# Shaping a nanobody against a bacterial winged helix domain

Let's begin with the starting design, a nanobody that sat with all three CDR loops and part of its framework against a bacterial RuvB C-terminal winged helix domain-containing protein.

The target: MLEIDKKGLDSMDRKIIQAITHKFGGGPVGLKTLAMVVSEEPDTIEEVYEPYLIREGLINRTPKGRIATTLLYEYLNETPPPSLQQKLGF

The starting nanobody: QVQLQESGGGLVQAGGSLRLSCAASGTVFRYAPMGWYRQAPGKERELVASIITPSYTNYADSVKGRFTISRDNAKNTVYLQMNSLKPEDTAVYYCAVLGPSLSGSGELELYWGQGTQVTVSS

Predicted structure:
């Protein structure tokens, strides 16, 4: 179970990071797709929630969408997806 | 654009130790997975160690028990502590960071440092 209070994350913050990690394998995932999955407006995701998540180092924004960072997997206490291991060469 | 700066290589006697450092800078690759690779003359570059989180690291069989990878997230720096060095560890060691493609493909790819020579004499 996530400890949201340690970073000040609310329930929507949790939905966003869990969608990226659990539904999209750490990303990349586009804004419209992410917004649809968490049932929120794209502008709200991009303007209200993402700035804090990026500032705290939990996600990065790329041209192809949002990706989880190594810190996010530590925060969630989860094993990173096998696709990351494969890209590193294991 | 990402910049990787390796340091710590050199000449060392067999059985000795070296500590490699690699700082990633000039990028939004904060908290990105990182690894150390090496290439000996006439051989293909091989993965030596990788770190995704402090609790999720991997090592080539040939270095397990002798090498330790770690990172300082605040400095976006990865380290490779190399103990009990053998002549067969002689190689150019490269740092790499896994990050989004700058070509806009959306895939993750490795970004490489310039390499640092490690030479282990018997």
């Amino acid at each position: 179970m996530l400890e949201i209070d340690k970073k000040g994350l609310d329930s929507m913050d949790r939905k966003i990071i869990q969608a990226i990690t659990h539904k999209f394998g750490g990303g990349p995932v586009g804004l419209k797709t992410l917004a649809m999955v968490v049932s929120e407006e794209p502008d709200t995701i991009e303007e209200v929630y993402e700035p804090y998540l990026i500032r705290e180092g939990l996600i990065n924004r790329t041209p192809k969408g949002r990706i989880a960072t190594t810190l996010l997997y530590e925060y969630l206490n989860e094993t990173p997806p096998p696709s990351l291991q494969q890209k590193l060469g294991f | 654009q990402v910049q990787l700066q390796e340091s710590g290589g050199g000449l060392v006697q067999a059985g000795g130790s070296l500590r490699l450092s690699c700082a990633a800078s000039g990028t939004v690759f904060r908290y990105a997975p990182m690894g150390w690779y090496r290439q000996a003359p006439g051989k293909e570059r091989e993965l030596v160690a990788s770190i995704i989180t402090p609790s999720y690291t991997n090592y080539a069989d040939s270095v397990k028990g002798r090498f330790t990878i770690s990172r300082d997230n605040a400095k976006n720096t990865v380290y490779l502590q190399m103990n009990s060095l053998k002549p067969e560890d002689t190689a150019v060691y490269y740092c790499a960071v896994l990050g989004p493609s700058l070509s806009g493909s959306g895939e993750l790819e490795l970004y490489w440092g310039q390499g640092t020579q490690v030479t282990v004499s018997s």

Residues are numbered sequentially along each chain, rather than by an antibody scheme. Every structure and verdict here was computed, and none was checked by experiment.

The nanobody's CDR1 lay against the target's Asn60, Thr70 and Leu71. CDR2 and nearby framework residues covered the target's C-terminal stretch, including Leu84, Leu88 and Phe90, while CDR3 reached the target's Lys64 and Lys87. A script chose the nanobody edits, and each mutant was compared with the template, meaning the best design so far.

## 1. Edits across the three loops

With p.Val28Thr + p.Arg30Phe + p.Ile52Pro + p.Gly104Leu, predicted binding was reduced. Positions 28, 30 and 104 had made backbone hydrogen bonds, while Ile52 had nestled among the target's Thr70, Pro80, Leu84, Gln85 and Leu88. Proline restricts the backbone and may have filled that space poorly, but the mutant could not be placed reliably.

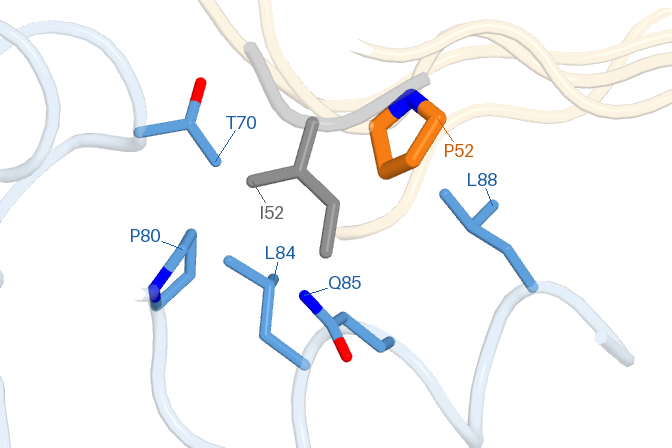
Here is p.Ile52Pro near the target's Thr70, Leu84 and Leu88, with the old side chain gray, the new one orange and target residues blue. The close-ups each come from a single predicted structure, whose polar contacts are dashed; the description keeps to bonds found in a majority of the models.

## 2. Two polar positions in CDR2

Next came p.Thr53His + p.Asn58Gln, which scored below the template. Thr53 had rested against the target's Thr70 and Glu74, and Asn58 had hydrogen-bonded to the target's Gln85. Both replacements were longer and perhaps overshot those partners, though their new positions were uncertain.

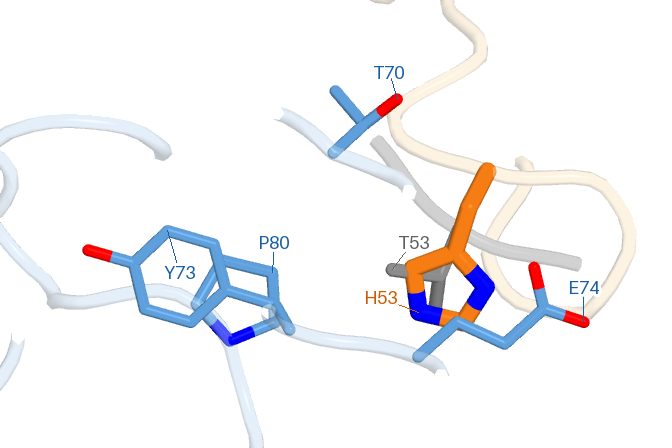
The edit p.Thr53His is shown with the target's Thr70, Tyr73 and Glu74.

## 3. The flanks of CDR2

The modelled interface deteriorated with p.Ser50Leu + p.Tyr59Arg. Ser50 had sat against the target's Leu88 and Phe90, and Tyr59 had only grazed the latter. Leucine suits greasy neighbors, but may have been too large here. No dependable binding geometry emerged to test that.

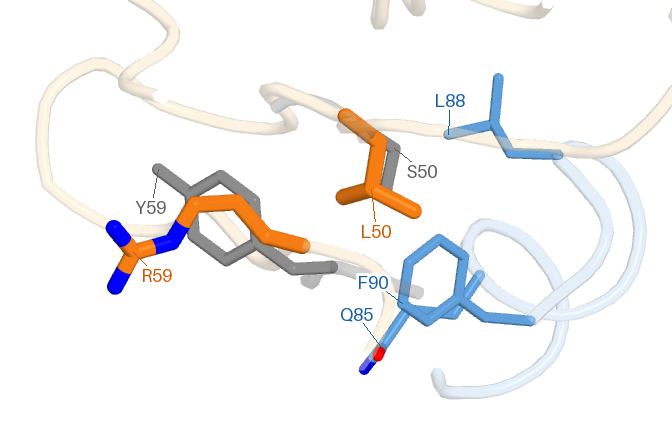
The edits p.Ser50Leu + p.Tyr59Arg appear with the target's Gln85, Leu88 and Phe90.

## 4. Smaller residues in CDR3

Predicted affinity fell with p.Ser105Gly + p.Leu108Val. Ser105 had been marginal, whereas Leu108 had leaned on the target's Lys87. Lysine's stem is hydrocarbon, and the shorter valine possibly missed it, although the new arrangement was unresolved.

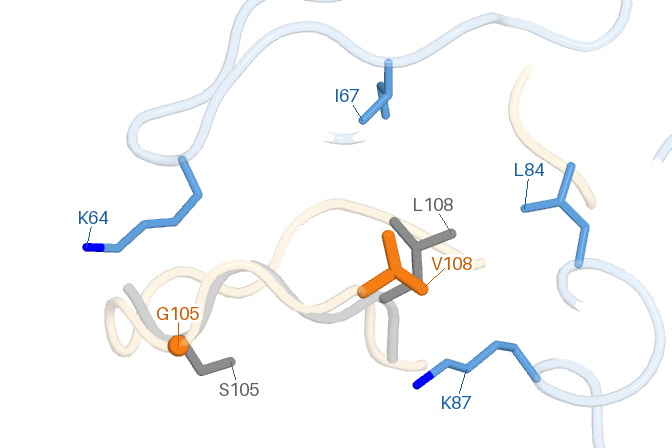
This view shows p.Ser105Gly + p.Leu108Val with the target's Lys64 and Lys87.

## 5. A leucine and three glycines

The mutant p.Tyr31Leu + p.Tyr59Gly + p.Leu98Gly + p.Pro100Gly was less likely to bind, by the model, and had no trustworthy placement. In CDR1, Tyr31 had covered the target's Gly57, Thr69 and Leu71. In CDR3, Leu98 had met the target's Lys87 and Leu88, and Pro100 the target's Thr62 and Ile67. The edits probably removed useful surface and loosened the loops.

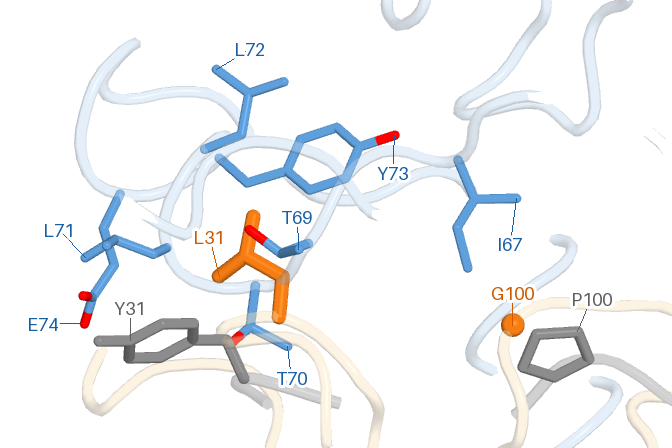
Overlaid on the template's pose, p.Tyr31Leu + p.Pro100Gly are drawn with the target's Ile67, Thr69 and Leu71.

## 6. Two positive charges in CDR2

With p.Ile52Lys + p.Tyr59Arg, the design scored below the template. Tyr59 had contributed little contact, but Ile52 had occupied a largely nonpolar patch, where burying a charge would be costly. That remained an inference, since the model could not settle on a complex.

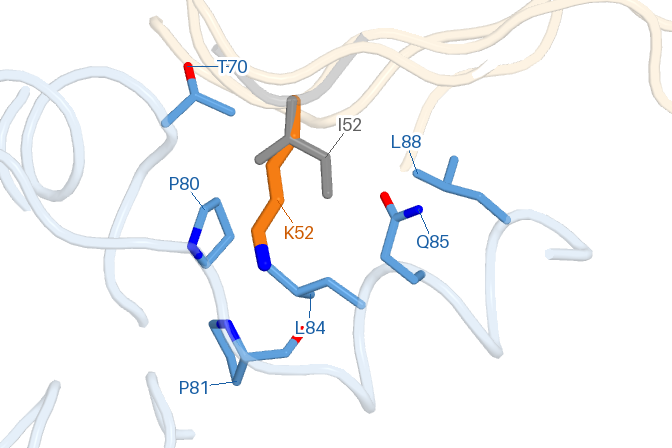
The edit p.Ile52Lys is superimposed on the template's pose beside the target's Pro80, Leu84 and Leu88.

## 7. Two tyrosines and two prolines

For p.Tyr31Arg + p.Ile52Pro + p.Tyr56Asn + p.Pro100Val, predicted binding was reduced. All four original residues had touched the target, with Tyr56 lying along the target's Thr79, Pro80 and Gln85. Disturbing every loop at once, and getting an uncertain structure back, left no single edit to blame.

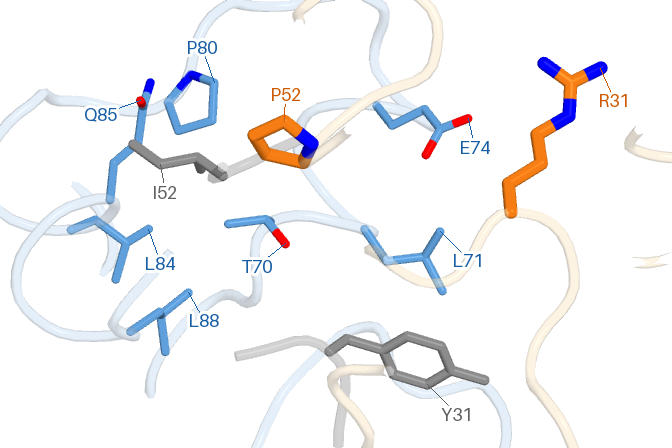
We see p.Tyr31Arg + p.Ile52Pro with the target's Thr70, Leu71 and Leu88.

## 8. Hydroxyls and side-chain size

Predicted binding was essentially unchanged by p.Tyr31Phe + p.Thr53Ser + p.Pro54Lys + p.Ser105Leu. Tyr31 had hydrogen-bonded to the target's Thr70 through its backbone, so phenylalanine could plausibly keep both those bonds and the ring contacts. Lysine at 54 might suit the target's Glu74, which Pro54 had touched. The placement was too doubtful to confirm either idea, and the template stayed.

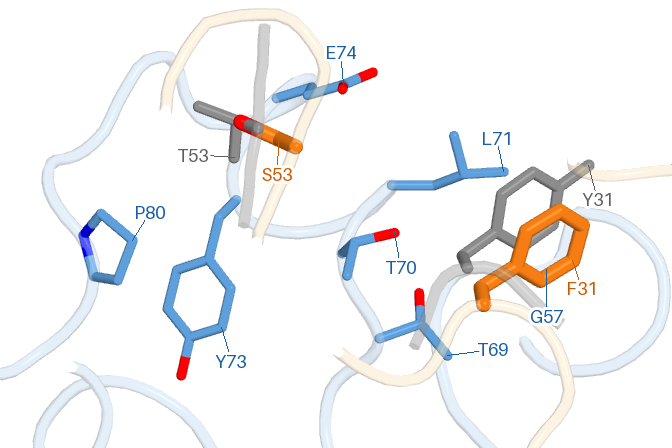
The edits p.Tyr31Phe + p.Thr53Ser are shown with the target's Thr70, Leu71 and Glu74.

## 9. A glutamate and a histidine

The pair p.Val28Glu + p.Ile52His lowered predicted affinity. Val28 had bonded to the target's Asn60 through its backbone, which glutamate could in principle also do. A polar ring replacing Ile52 beside the target's leucines seemed the likelier problem, though no firm new contacts were available.

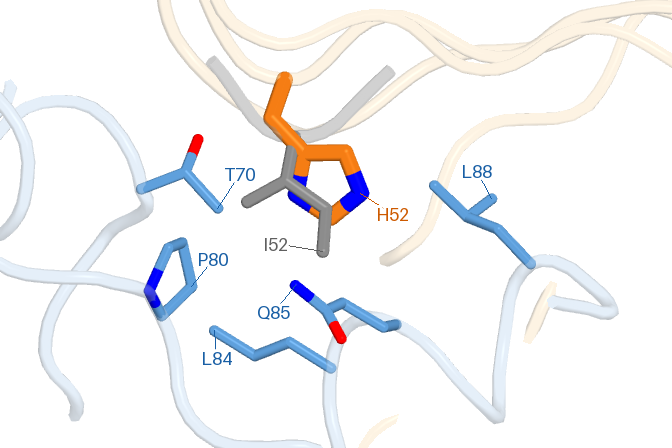
Here p.Ile52His is drawn among the target's Thr70, Leu84 and Leu88.

## 10. Polar residues in CDR1 and CDR3

The modelled interface deteriorated under p.Tyr31Thr + p.Leu108Asp. Threonine offered much less surface to the target's Leu71 than the ring had. Aspartate might have paired with the target's Lys87, but it gave up leucine's nonpolar contact. Where either ended up was unclear.

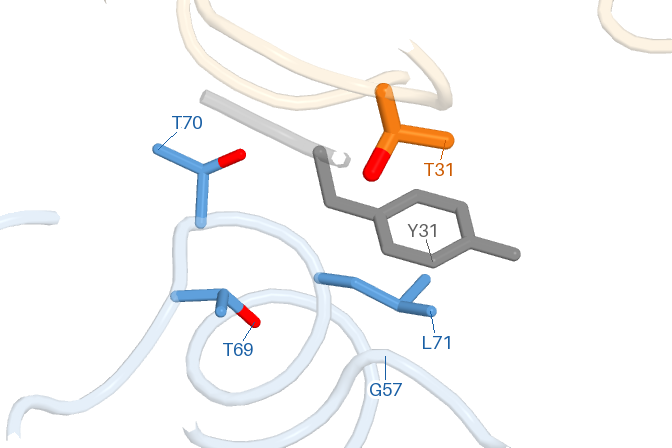
The edit p.Tyr31Thr appears with the target's Gly57, Thr69 and Leu71.

## 11. Moving bulk within CDR3

By the model, p.Leu98Gly + p.Gly106Arg was less likely to bind. Glycine removed the side chain that had met the target's Lys87 and Leu88. Arginine brought a positive charge to where Gly106 had skimmed the target's Pro28 and Lys64. Either could have hurt, and the unreliable structure did not separate them.

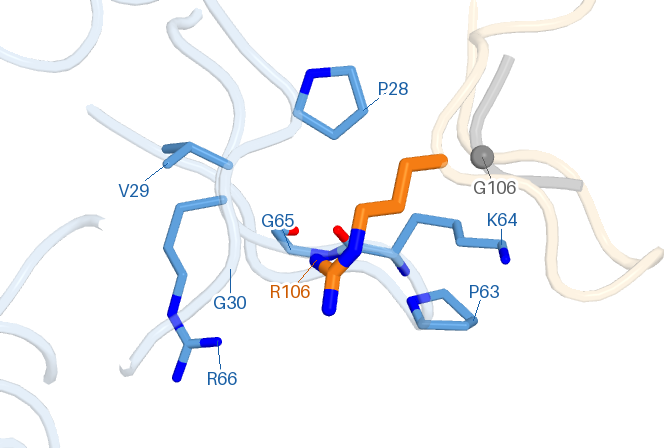
Laid onto the template's pose, p.Gly106Arg is shown near the target's Pro28 and Lys64.

## 12. Around the interface

The combination p.Arg30Tyr + p.Tyr56Ile + p.Asn58Thr + p.Leu108Asp scored below the template, without a convincing placement. Shortening Asn58 may have cost its hydrogen bond to the target's Gln85. And again, offering aspartate to the target's Lys87 brought no evident rescue.

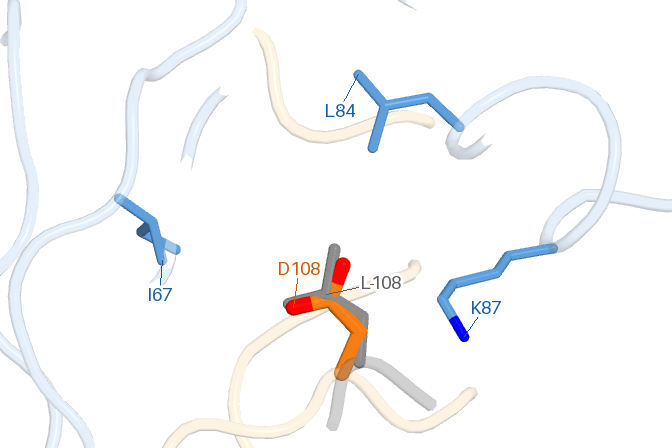
The edit p.Leu108Asp is overlaid on the template's pose with the target's Leu84 and Lys87.

## 13. Four nonpolar contacts

Predicted affinity fell with p.Tyr31Arg + p.Ile52Thr + p.Tyr56Glu + p.Leu98Val. Both Ile52 and Leu98 had touched the target's Leu88, and smaller replacements probably covered it less well. Two rings also became charged chains, and the resulting complex was too uncertain to read.

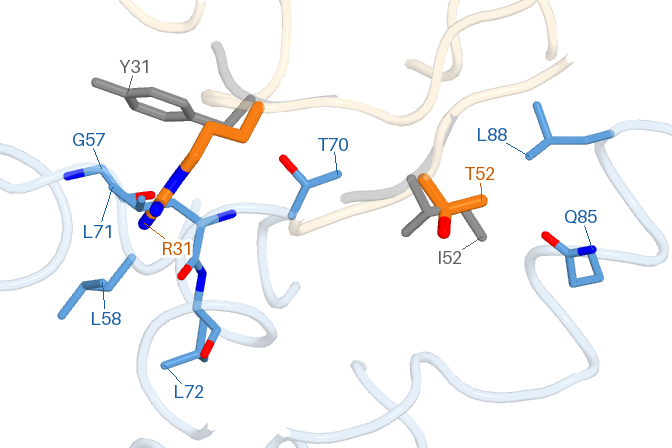
On the template's pose, p.Tyr31Arg + p.Ile52Thr are drawn with the target's Gly57, Leu71 and Leu88.

## 14. Positions 50 and 52

With p.Ser50Thr + p.Ile52Leu, the modelled interface improved. Thr50 kept serine's contacts with the target's Leu88 and Phe90, and added a hydrogen bond to the target's Gln85. Leu52 touched fewer residues than isoleucine had, but held the target's Pro80 and Leu88 and made a backbone hydrogen bond to the target's Thr70.

Elsewhere, the nanobody's Pro33 and Leu98 both reached the target's Leu84. Some contacts went: Val28's bond to the target's Asn60, Tyr31's contact with the target's Thr69, and Pro54's with the target's Glu74. Modest reshaping seemed to suit this patch, although neither edit could take the credit alone. Both were carried forward in the new template.

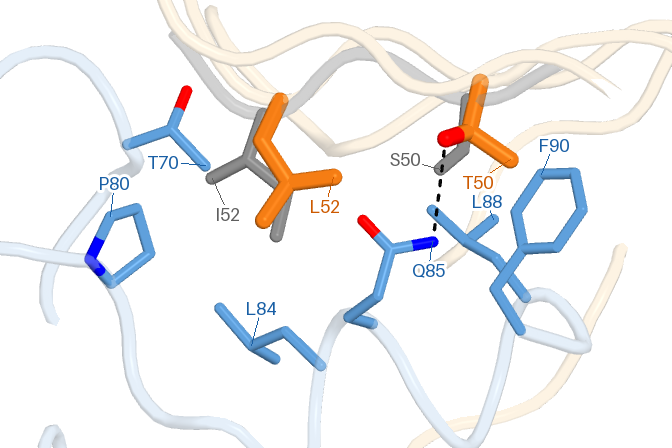
The edits p.Ser50Thr + p.Ile52Leu are shown with the target's Thr70, Gln85, Leu88 and Phe90.

## 15. Aromatics at the edge

On that template, p.Ser55Tyr + p.Gly104Trp reduced predicted binding. Ser55 had brushed the target's Glu74, while Tyr55 found no consistent partner. Trp104 turned a faint contact with the target's Lys64 into a hydrogen bond, but through its backbone. The rings apparently added bulk without useful packing.

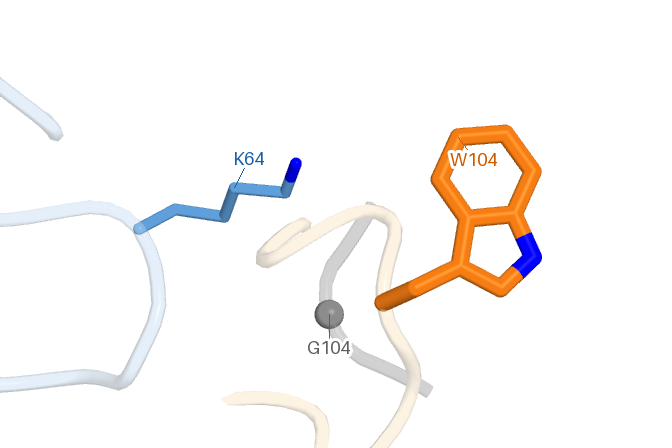
This close-up shows p.Gly104Trp beside the target's Lys64.

## 16. A tryptophan and an arginine

The mutant p.Leu52Trp + p.Gly104Arg scored far below the template and could not be positioned with confidence. Tryptophan was probably too large for Leu52's place between the target's Pro80 and Leu88. Arginine near the target's Lys64 may have added charge repulsion.

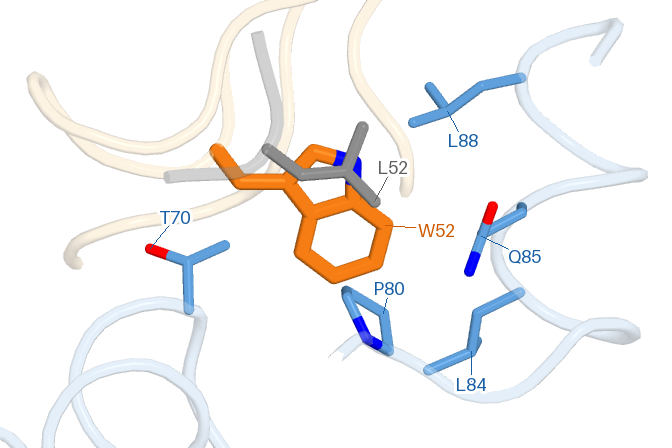
The edit p.Leu52Trp appears with the target's Thr70, Pro80 and Leu88.

## 17. Polar edits at the periphery

Predicted affinity fell with p.Ser55Asn + p.Tyr56Gln + p.Tyr59His + p.Ser105Arg. Gln56 only skimmed the target's Thr79 and Pro80, where tyrosine had lain firmly. Asn55 and His59 remained marginal, and Arg105 lost serine's slight contact with the target's Lys64. Contact seemed to have been given up with nothing in exchange.

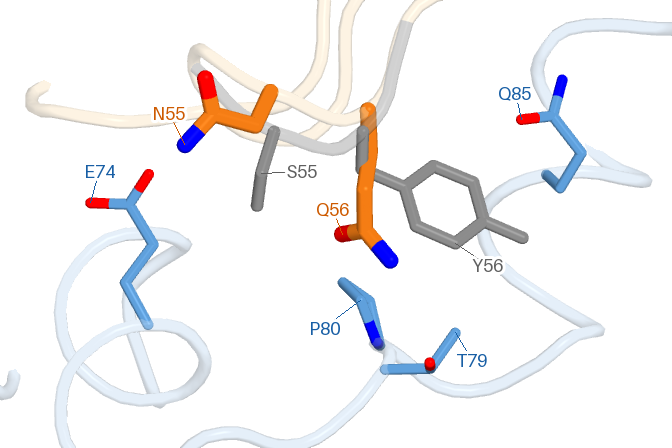
Here are p.Ser55Asn + p.Tyr56Gln with the target's Glu74, Thr79 and Pro80.

## 18. Aromatics and an isoleucine

With p.Phe29Leu + p.Ile51Val + p.Tyr56Lys + p.Tyr59Met, predicted binding was greatly improved. Leu29 settled against the target's Asn60, which phenylalanine had only grazed, and Val51 came just within reach of the target's Leu88. Lys56 gave up the ring's contacts and lightly touched the target's Glu74, perhaps helped by opposite charge. Met59 made no lasting contact.

Meanwhile, Leu52 gained the target's Leu84 and Gln85, and Tyr31 regained the target's Thr69. Tyr31 lost its backbone-to-backbone bond with the target's Thr70, Thr50 its bond to the target's Gln85, and Pro33 its contact with the target's Leu84. The nanobody may have reseated itself, but these contacts did not fully explain so large a gain. All four edits were kept.

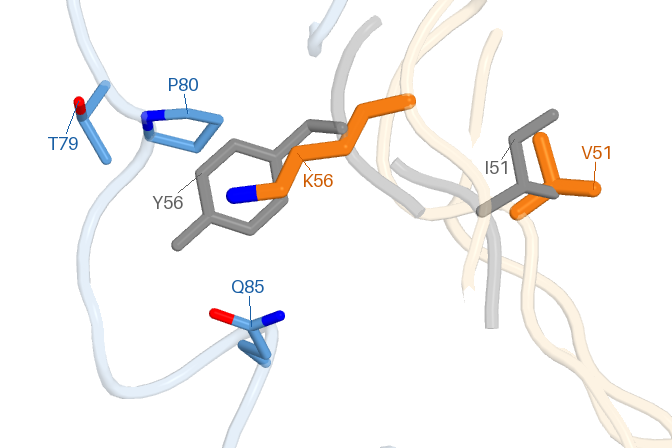
The edits p.Ile51Val + p.Tyr56Lys are shown with the target's Thr79, Pro80 and Gln85.

## What this target asks of a binder

The best design was mutant 18, carrying p.Phe29Leu + p.Ser50Thr + p.Ile51Val + p.Ile52Leu + p.Tyr56Lys + p.Tyr59Met. It scored far above the start, with moderate confidence in its modelled interface.

Its sequence: QVQLQESGGGLVQAGGSLRLSCAASGTVLRYAPMGWYRQAPGKERELVATVLTPSKTNMADSVKGRFTISRDNAKNTVYLQMNSLKPEDTAVYYCAVLGPSLSGSGELELYWGQGTQVTVSS

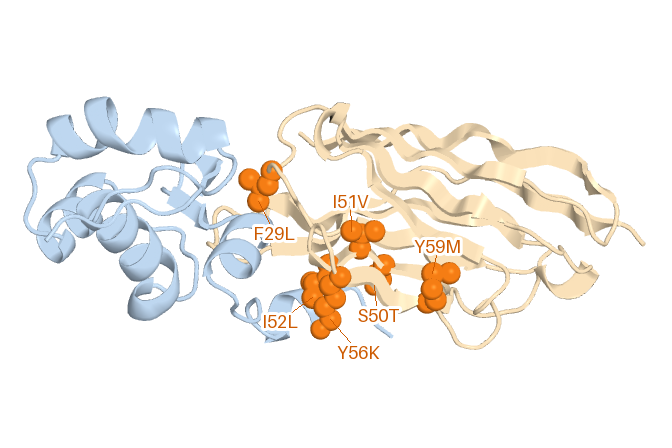
The whole final complex has the target in pale blue, the nanobody in pale orange and side chains that differ from the start as orange spheres.

So what did the predictions favor? At the center was close, mostly nonpolar cover for the target's Leu84, Leu88 and Phe90. The nanobody supplied it with Pro33, Leu47, Asn58, a small threonine at 50, and medium-sized leucines at 52 and 98. Its Tyr37 hydrogen-bonded to the backbone of the target's Leu88.

In CDR1, the predictions favored an aromatic ring at 31 against the target's Leu71, with Leu29 and Arg30 meeting the target's Asn60. Arg30 also bonded to the backbone of the target's Ile54 and Arg55. In CDR2, the small hydroxyl residues Thr53 and Ser55 bonded to the target's Glu74, and the rings at 56 and 59 proved replaceable in one combination. In CDR3, Gly104 and Leu108 held the target's Lys64 and Lys87 through backbone bonds.

Because edits always came in groups, the cautions are inferences. The predictions argued against proline, polar residues or tryptophan at 52, losing the ring at 31, shrinking 98 or 108, and adding bulk or positive charge near the target's Lys64 at 104 or 106.